# Editing a nanobody against methylmalonyl-CoA epimerase

The target is mitochondrial methylmalonyl-CoA epimerase from Digenea.

Target sequence: LCKINPVVRSLVRCSGNNSWKITKLNHVAIVVPDLEKAASFYRDILHAEVSEPKPFKEHGFIRMFVRLGNANIELIQPLGDNSPISKFIESNKNGGLHHLCVEVDNIYNCLKHLKEKNIRTLSAEPKIGASGVPVLFLHPKDTCNVLHELEHIPEDDGSQ

Starting nanobody, numbered sequentially like the target: EVQLVESGGGLVQAGGSLRLSCAASGSTYSSQVYGWYRQAPGKQRVVVASILNSGTAFYSNSVKGRFTISRDNAKNTVYLQMNSLKPEDTAVYYCWLDLRDIEDYWGQGTQVTVSS

Folding the sequences together gives this model.
């Protein structure tokens, strides 16, 4: 049966053979009002590995990673007067979950699919993000009220 | 500790070409992204191009088709070939290395000036 007319198979949309996929959870981002206090909870109370703080002046935040092995918690605090996450803190005084980031092996094929399904994105096209790869944000109203970030990581680069 | 040293900047006429180099020391981590950023006078630093371990490259729309990022793993060096240069490409160009899930590093920058 699998050898019946390959042309017919190419004309039929195959739901089980996607041209892109989610490959892993990269991080969960938590906005916090006090980065050192949040980091010390994970490091000193939960005994997690926590990175050094790193400022990203161009993006308006300072960040620490809590390394969980297969994914990270990204702790972020506003940096500077024009930080895009300052309003999040104003609405969430003690901080809170800000976004999920998942890796996809082909963000361009994913975007084509999202457009076909009428899923809203925050930008028309992927842009190179803070991690140096193309990223795309999905509109929270289409993603269960949680901001989703997609990162483009071709599967071969994740094996190194 | 990783150090990044850029070279190859200078003055060039519009339509010309330059090749920037960035030599990195001490980076042997499992996953990394090299990149080039630029900062024009009075503007924020913005991404130009990036490249993965596999050689897969990404470009901002303003340079796509004109610039090419590449890497030489044996020399631990990344390059930016800049063709068809325009006056708006005038900026300080910074080499950048992101050791994903660990930290990132920046070079000191090299000036590129494109005269009309």
């Amino acid at each position: 049966l699998c050898k019946i007319n390959p042309v017919v198979r190419s004309l039929v949309r195959c739901s089980g053979n996607n041209s892109w996929k989610i490959t892993k959870l990269n991080h969960v981002a938590i906005v916090v009002p006090d980065l050192e206090k949040a980091a010390s909870f994970y490091r000193d109370i939960l005994h997690a590995e926590v990175s050094e703080p790193k400022p990203f002046k161009e993006h308006g935040f300072i960040r620490m990673f809590v390394r969980l092995g297969n994914a990270n918690i990204e702790l972020i605090q506003p940096l500077g007067d024009n930080s895009p996450i300052s309003k999040f803190i104003e609405s969430n005084k003690n901080g809170g979950l800000h976004h999920l980031c998942v890796e996809v092996d082909n963000i361009y094929n994913c975007l084509k699919h999202l457009k076909e399904k009428n899923i809203r994105t925050l930008s028309a096209e992927p842009k190179i993000g803070a991690s140096g790869v193309p990223v795309l944000f999905l509109h929270p109203k289409d993603t269960c009220n949680v901001l989703h970030e997609l990162e483009h990581i071709p599967e071969d680069d994740g094996s190194q | 500790e990783v150090q990044l040293v850029e070279s190859g900047g200078g003055l060039v006429q519009a339509g010309g070409s330059l090749r920037l180099s960035c030599a990195a020391s001490g980076s042997t981590y499992s996953s990394q992204v090299y990149g080039w950023y630029r900062q024009a006078p009075g503007k924020q630093r913005v991404v130009v191009a990036s490249i993965l371990n596999s050689g897969t490259a990404f470009y901002s729309n303003s340079v796509k088709g004109r610039f090419t990022i590449s890497r030489d793993n044996a020399k631990n060096t990344v390059y930016l070939q800049m063709n068809s240069l325009k006056p708006e490409d005038t900026a300080v160009y910074y080499c950048w290395l992101d050791l994903r899930d660990i930290e990132d590093y920046w070079g000191q920058g090299t000036q590129v000036t494109v005269s009309s």

The structures and binding outcomes described here are all predictions, with no measurements behind them.

The first variant makes two edits in the nanobody's CDR2, L52N and F58V. In the starting design, L52 rests against target P154 and D157, while F58 covers a patch formed by target I128, V133, P134 and H152. Binding after these edits is predicted to be much weaker, so the starting design remains the current lead. The variant has no reliable placement on the target. Both edits remove nonpolar surface, which probably costs packing, but their shares of the loss cannot be separated.

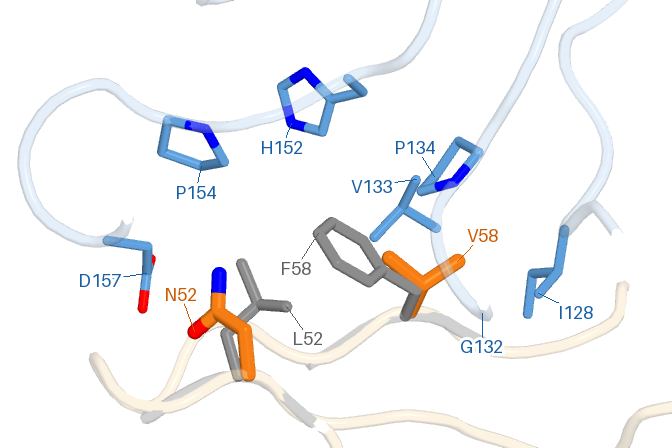
F58V and L52N are overlaid on the earlier pose near target I128, P134, P154 and D157, with old side chains gray, new ones orange and target residues blue. Dashes in these pictures mark polar contacts in a single prediction; the text follows the consensus of the predictions, so the two can differ.

The edit E103R reverses a charge in CDR3, where the glutamate lies against target K54 and forms a salt bridge with it. The predicted change in binding is a decrease, and E103 is retained. The new contacts are uncertain, but a likely cause is that arginine replaces attraction to the lysine with repulsion.

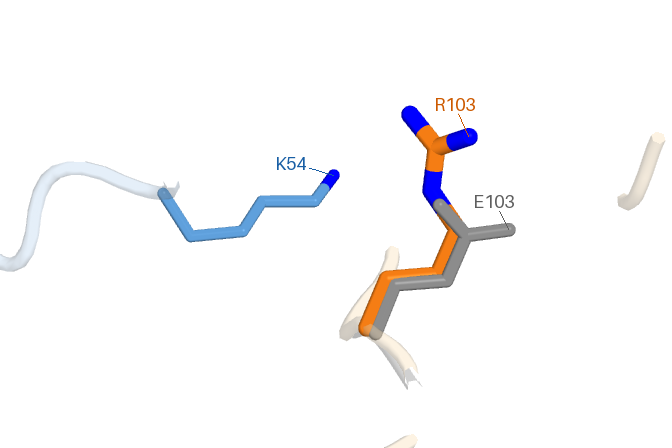
E103R is overlaid on the earlier pose beside target K54.

The next variant pairs V33Q in CDR1 with Y59F in CDR2. V33 sits against target G132, and Y59 only grazes target I128. Against the current lead, this variant loses heavily on predicted affinity and is set aside. No dependable arrangement of the complex emerges. A longer, polar glutamine may fit poorly against the glycine's backbone, although loss of the tyrosine hydroxyl could also matter.

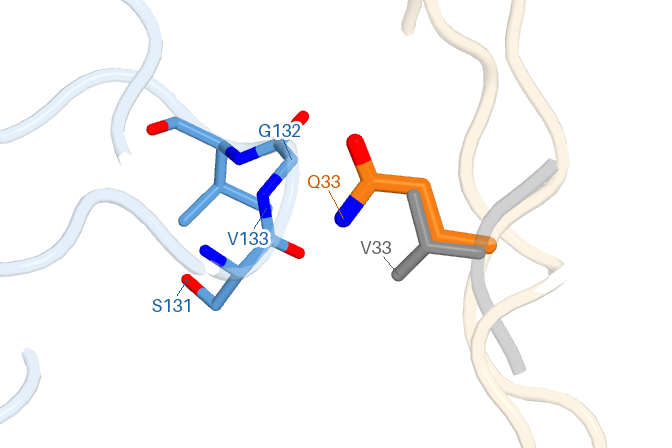
V33Q is overlaid on the earlier pose near target S131, G132 and V133.

The edits D101I and I102D exchange two neighbors in CDR3. Both original residues hydrogen bond to target R67 through their backbones, and D101 also bonds to target N72. Binding after the exchange is predicted to be stronger, and this variant becomes the current lead.

I101 keeps the backbone bond to R67 and meets target F65. D102 lies against target K54 and F65 and forms a salt bridge with target R63. Nanobody R100 gains a salt bridge with target E49 but also approaches the like charge of R67, while nanobody V33, W96 and E103 lose some packing. The exchange seems to sort the chemistry along these target strands, putting hydrocarbon by an aromatic ring and an acid by basic residues, though neither edit is tested alone.

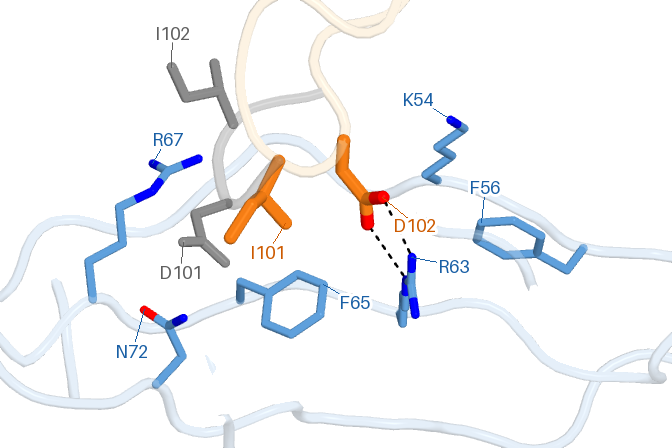
D101I and I102D are shown with target K54, R63, F65, R67 and N72.

Another variant combines F58V, D102Y and D104N. F58 covers the patch around target P134, D102 pairs with target R63, and D104 in CDR3 now pairs with target K54. The computed change in binding is a large decrease, and none of the edits is kept. The nanobody's position cannot be assigned with confidence. Shrinking the aromatic side chain and neutralizing two acids plausibly weakens both CDR2 and CDR3 at once.

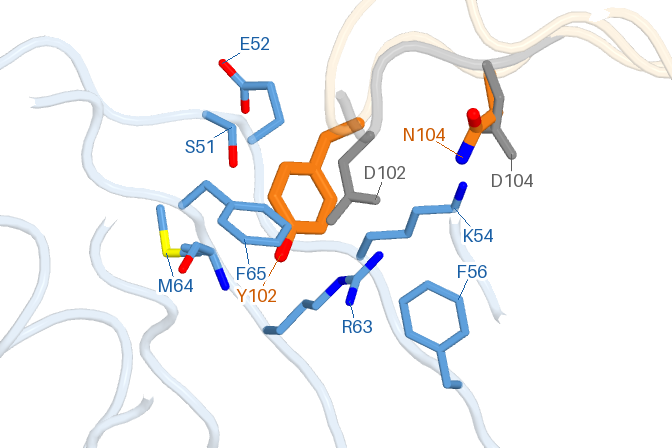
D102Y and D104N are overlaid on the earlier pose near target K54, F56, R63 and F65.

The single edit D104I replaces the aspartate that forms a salt bridge with target K54. This variant wins on predicted affinity and takes over as the current lead. I104 packs against the same lysine, nanobody I101 adds packing with target R67 and N72, and nanobody T56 meets target P154. Lysine offers a hydrocarbon stem as well as a charge, and covering that stem may be worth more here than an ion pair competing with water. The added contacts elsewhere may also contribute.

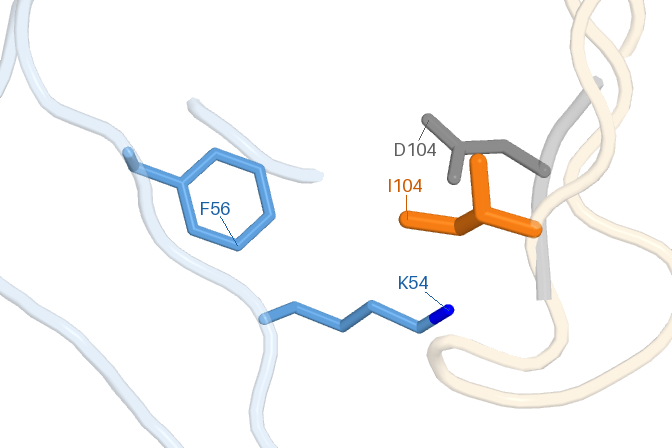
D104I is shown with target K54 and F56.

Three CDR2 edits come together in S50V, S54R and F58M. S50 touches target G132 and hydrogen bonds to its backbone, S54 brushes target D157, and F58 occupies its patch. Binding after these edits is expected to be much weaker, and the current lead stands. The variant yields no trustworthy contacts. Valine lacks serine's hydroxyl and methionine lacks a flat ring, so either could explain the loss, as could the added bulk of arginine.

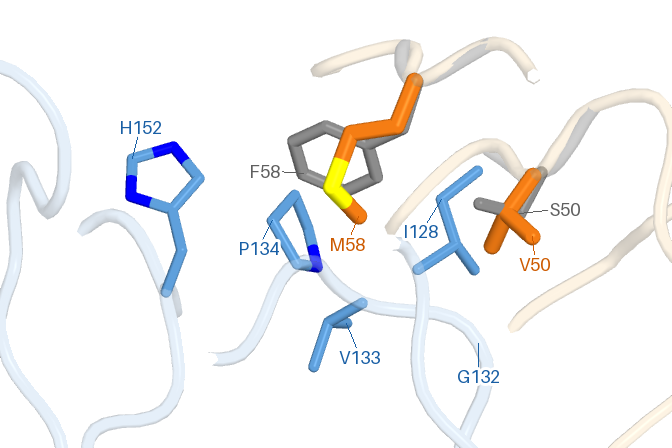
F58M and S50V are overlaid on the earlier pose near target I128, G132, P134 and H152.

The next variant carries S50R, D102E and I104F. The residues replaced supply the hydrogen bond to target G132, the salt bridge to target R63 and packing against target K54, respectively. The predicted change in binding is a steep decrease, and the edits are dropped. How this variant would sit is unclear. All three side chains grow, so crowding is a reasonable suspicion, even though glutamate preserves the negative charge.

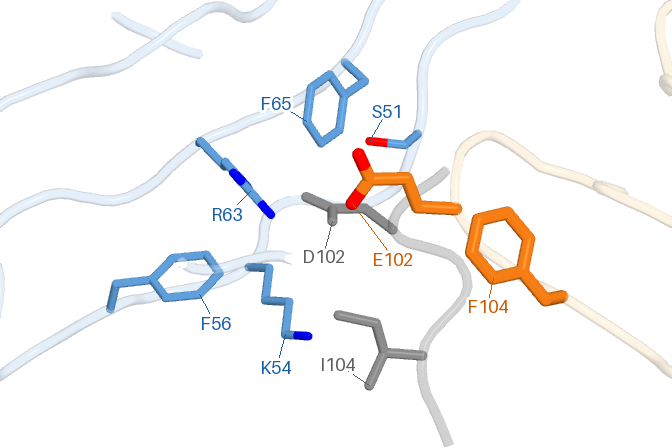
D102E and I104F are shown with target K54, F56, R63 and F65.

The edits T56G, I101L and I104F alter three packing residues. T56 in CDR2 touches target P154, I101 fits against target F65, R67 and N72, and I104 meets target K54. Against the current lead, the variant loses by a wide margin on predicted affinity and is discarded. Its placement is too uncertain to identify a cause. Glycine removes a side chain and loosens the backbone, while the other two edits keep nonpolar character but change shape, which may matter in a close fit.

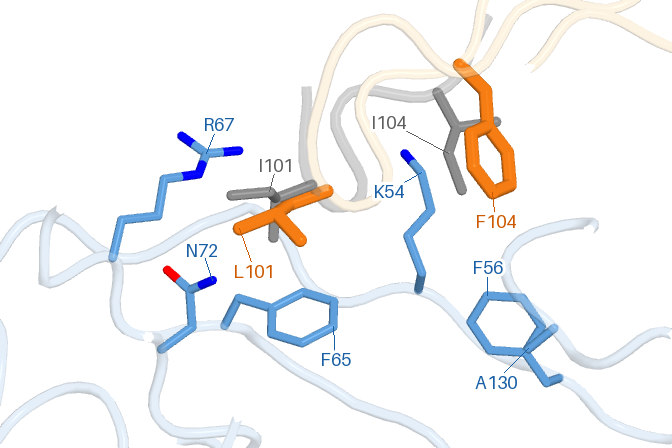
I101L and I104F are shown with target K54, F56, F65, R67 and N72.

The edit F58Y adds one hydroxyl to the ring that contacts target I128, V133, P134 and H152. Binding after this edit is predicted to be much weaker, so phenylalanine stays. No well-defined bound arrangement results, but here the loss belongs to position 58 alone. The largely nonpolar patch probably lacks either room or a hydrogen bond partner for the hydroxyl. Together with the variants carrying valine and methionine, this suggests a narrow preference for phenylalanine.

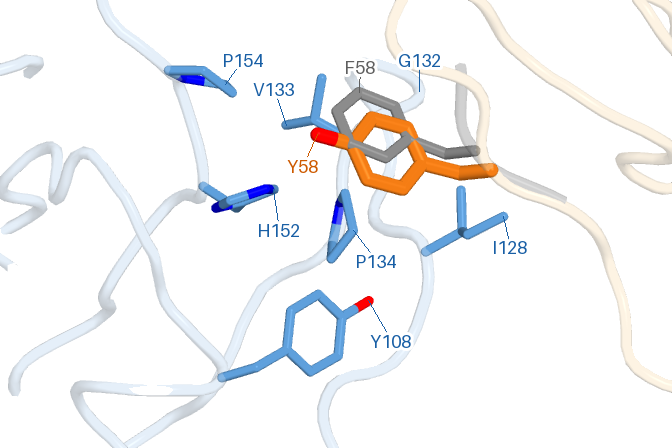
F58Y is shown with target I128, V133, P134 and H152.

Another variant joins Y59P to R100A. Y59 makes only glancing contact with target I128. R100 in CDR3 pairs with target E49 and makes a backbone hydrogen bond to target R67, whose positive charge lies near its own. The computed change in binding is a large decrease, leaving the current lead in place. The new contacts cannot be read reliably. Proline may distort the strand beside nanobody F58, and alanine gives up most of a side chain along with its salt bridge.

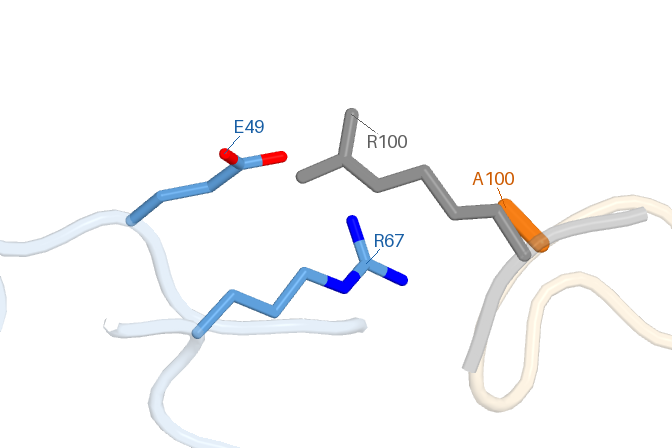
R100A is shown with target E49 and R67.

The edit V33I adds one carbon to a CDR1 residue that now only skims target S131 and G132. Against the current lead, the variant loses substantially on predicted affinity and is not carried forward. The nanobody shifts, leaving I33 in faint contact with target S131, V133 and I153. Nanobody Y37 gains a hydrogen bond to the backbone of target A130, and nanobody W96 meets S131. However, nanobody I101 leaves target F65, and R100 trades its salt bridge with target E49 for one with target E103. In this setting, the extra bulk appears to unsettle the CDR3 contacts.

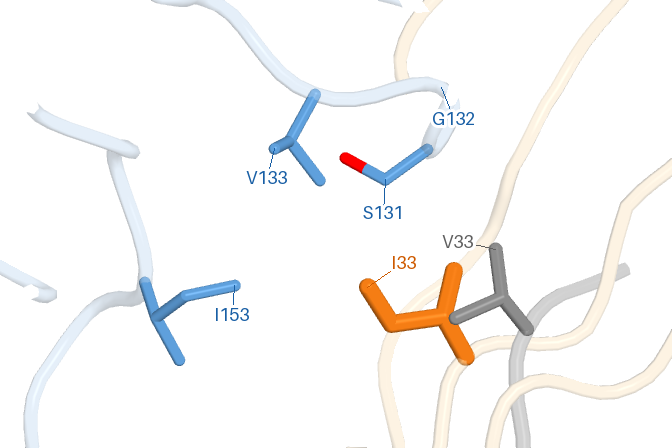
V33I is shown with target S131, G132, V133 and I153.

The edit D102G removes the side chain that lies against target K54 and F65 and pairs with target R63. Binding after this edit is predicted to be weaker, and D102 is retained. Glycine hardly reaches those residues, and nanobody I101 loses packing with target R67 and N72. Nanobody W96 gains contact with target S131, while nanobody E103 pairs with R67 but nears the like charge of target E49. These gains apparently fail to replace an aspartate that may both engage the target and steady the loop.

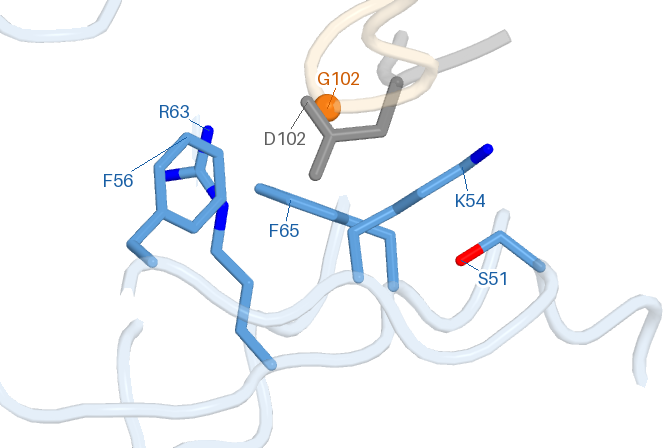
D102G is shown with target K54, R63 and F65.

The next variant combines V33I, T56S and R100Y. V33 lightly touches target S131 and G132, T56 rests on target P154, and R100 pairs with target E49 while lying close to positively charged target R67. The predicted change in binding is an increase, and all three edits enter the current lead.

I33 now packs against G132, and S56 preserves the contact with P154. Y100 gives up the salt bridge but keeps the backbone hydrogen bond to R67 and packs against that residue. Replacing a repelling charge with an aromatic ring, a common partner for arginine, plausibly helps; the earlier alanine removes the charge but offers no such surface. Still, no single edit can take the credit. Since V33I alone is strongly disfavored, its effect seems to depend on the accompanying edits.

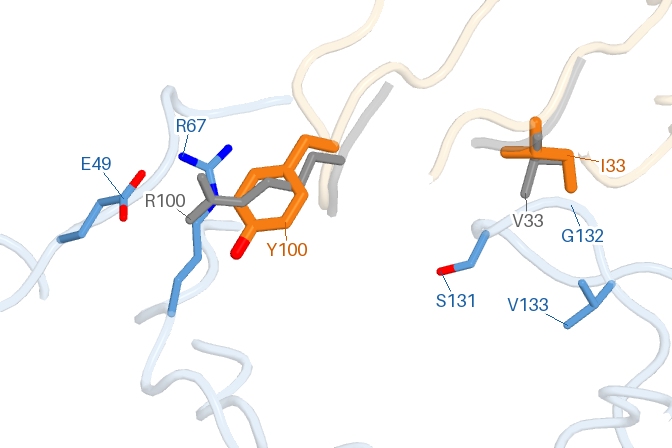
R100Y and V33I are shown with target E49, R67, S131, G132 and V133.

The edits S31D and Q32N in CDR1 and D98I in CDR3 change residues that have no persistent contact with the target. Against the current lead, this variant loses heavily on predicted affinity and is set aside. It has no dependable placement, and direct contacts do not explain the result. These residues may help to shape the loops.

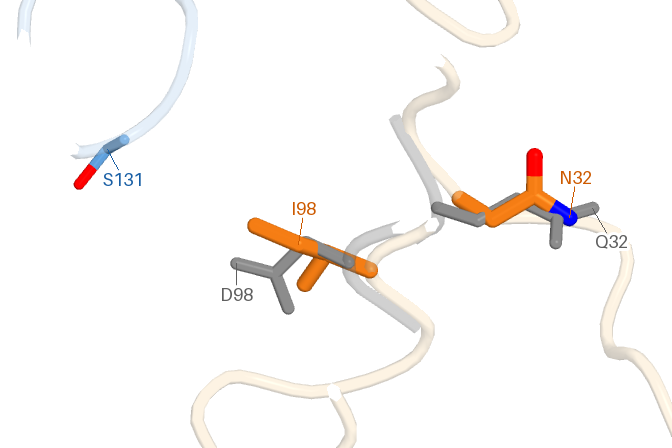
D98I and Q32N are overlaid on the earlier pose near target S131.

The best design overall carries V33I, T56S, R100Y, D101I, I102D and D104I. It has a confidently modelled interface and is predicted to bind much more strongly than the starting nanobody.

Final sequence: EVQLVESGGGLVQAGGSLRLSCAASGSTYSSQIYGWYRQAPGKQRVVVASILNSGSAFYSNSVKGRFTISRDNAKNTVYLQMNSLKPEDTAVYYCWLDLYIDEIYWGQGTQVTVSS

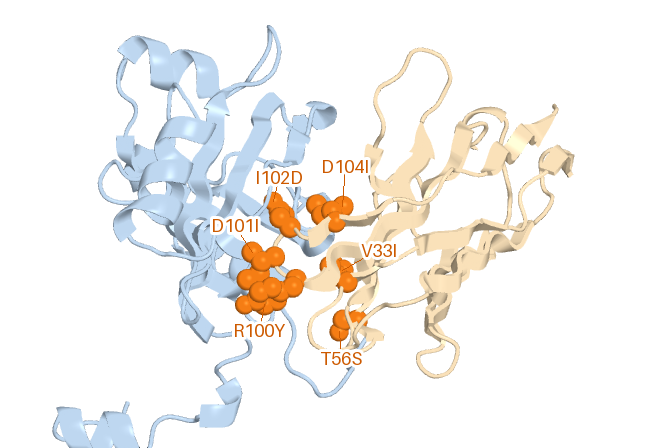
The whole final complex is shown with the target pale blue, the nanobody pale orange and the side chains that differ from the start as orange spheres.

The predictions favor a binder that engages two regions of this target. In the first, nanobody F58 covers target I128, V133, P134, H152 and P154, and the small S50 hydrogen bonds to the backbone of target G132. Nanobody I33 and W96 also meet G132, while V47 meets I128 and S56 meets P154. In the second, CDR3 is held to target R67 by backbone hydrogen bonds. The favored combination there is an aromatic residue at 100 against R67, isoleucine at 101 against target F65, aspartate at 102 opposite target R63, and isoleucine at 104 along target K54. Framework Q44 adds a contact with target E58.

The predictions argue against a hydroxyl on the ring at nanobody position 58, glycine at 102, arginine at 103, and isoleucine at 33 without its accompanying edits. With less certainty, because the edits come in groups, they also discourage larger residues at 50, phenylalanine at 104, proline at 59, and changes at loop positions 31, 32 and 98.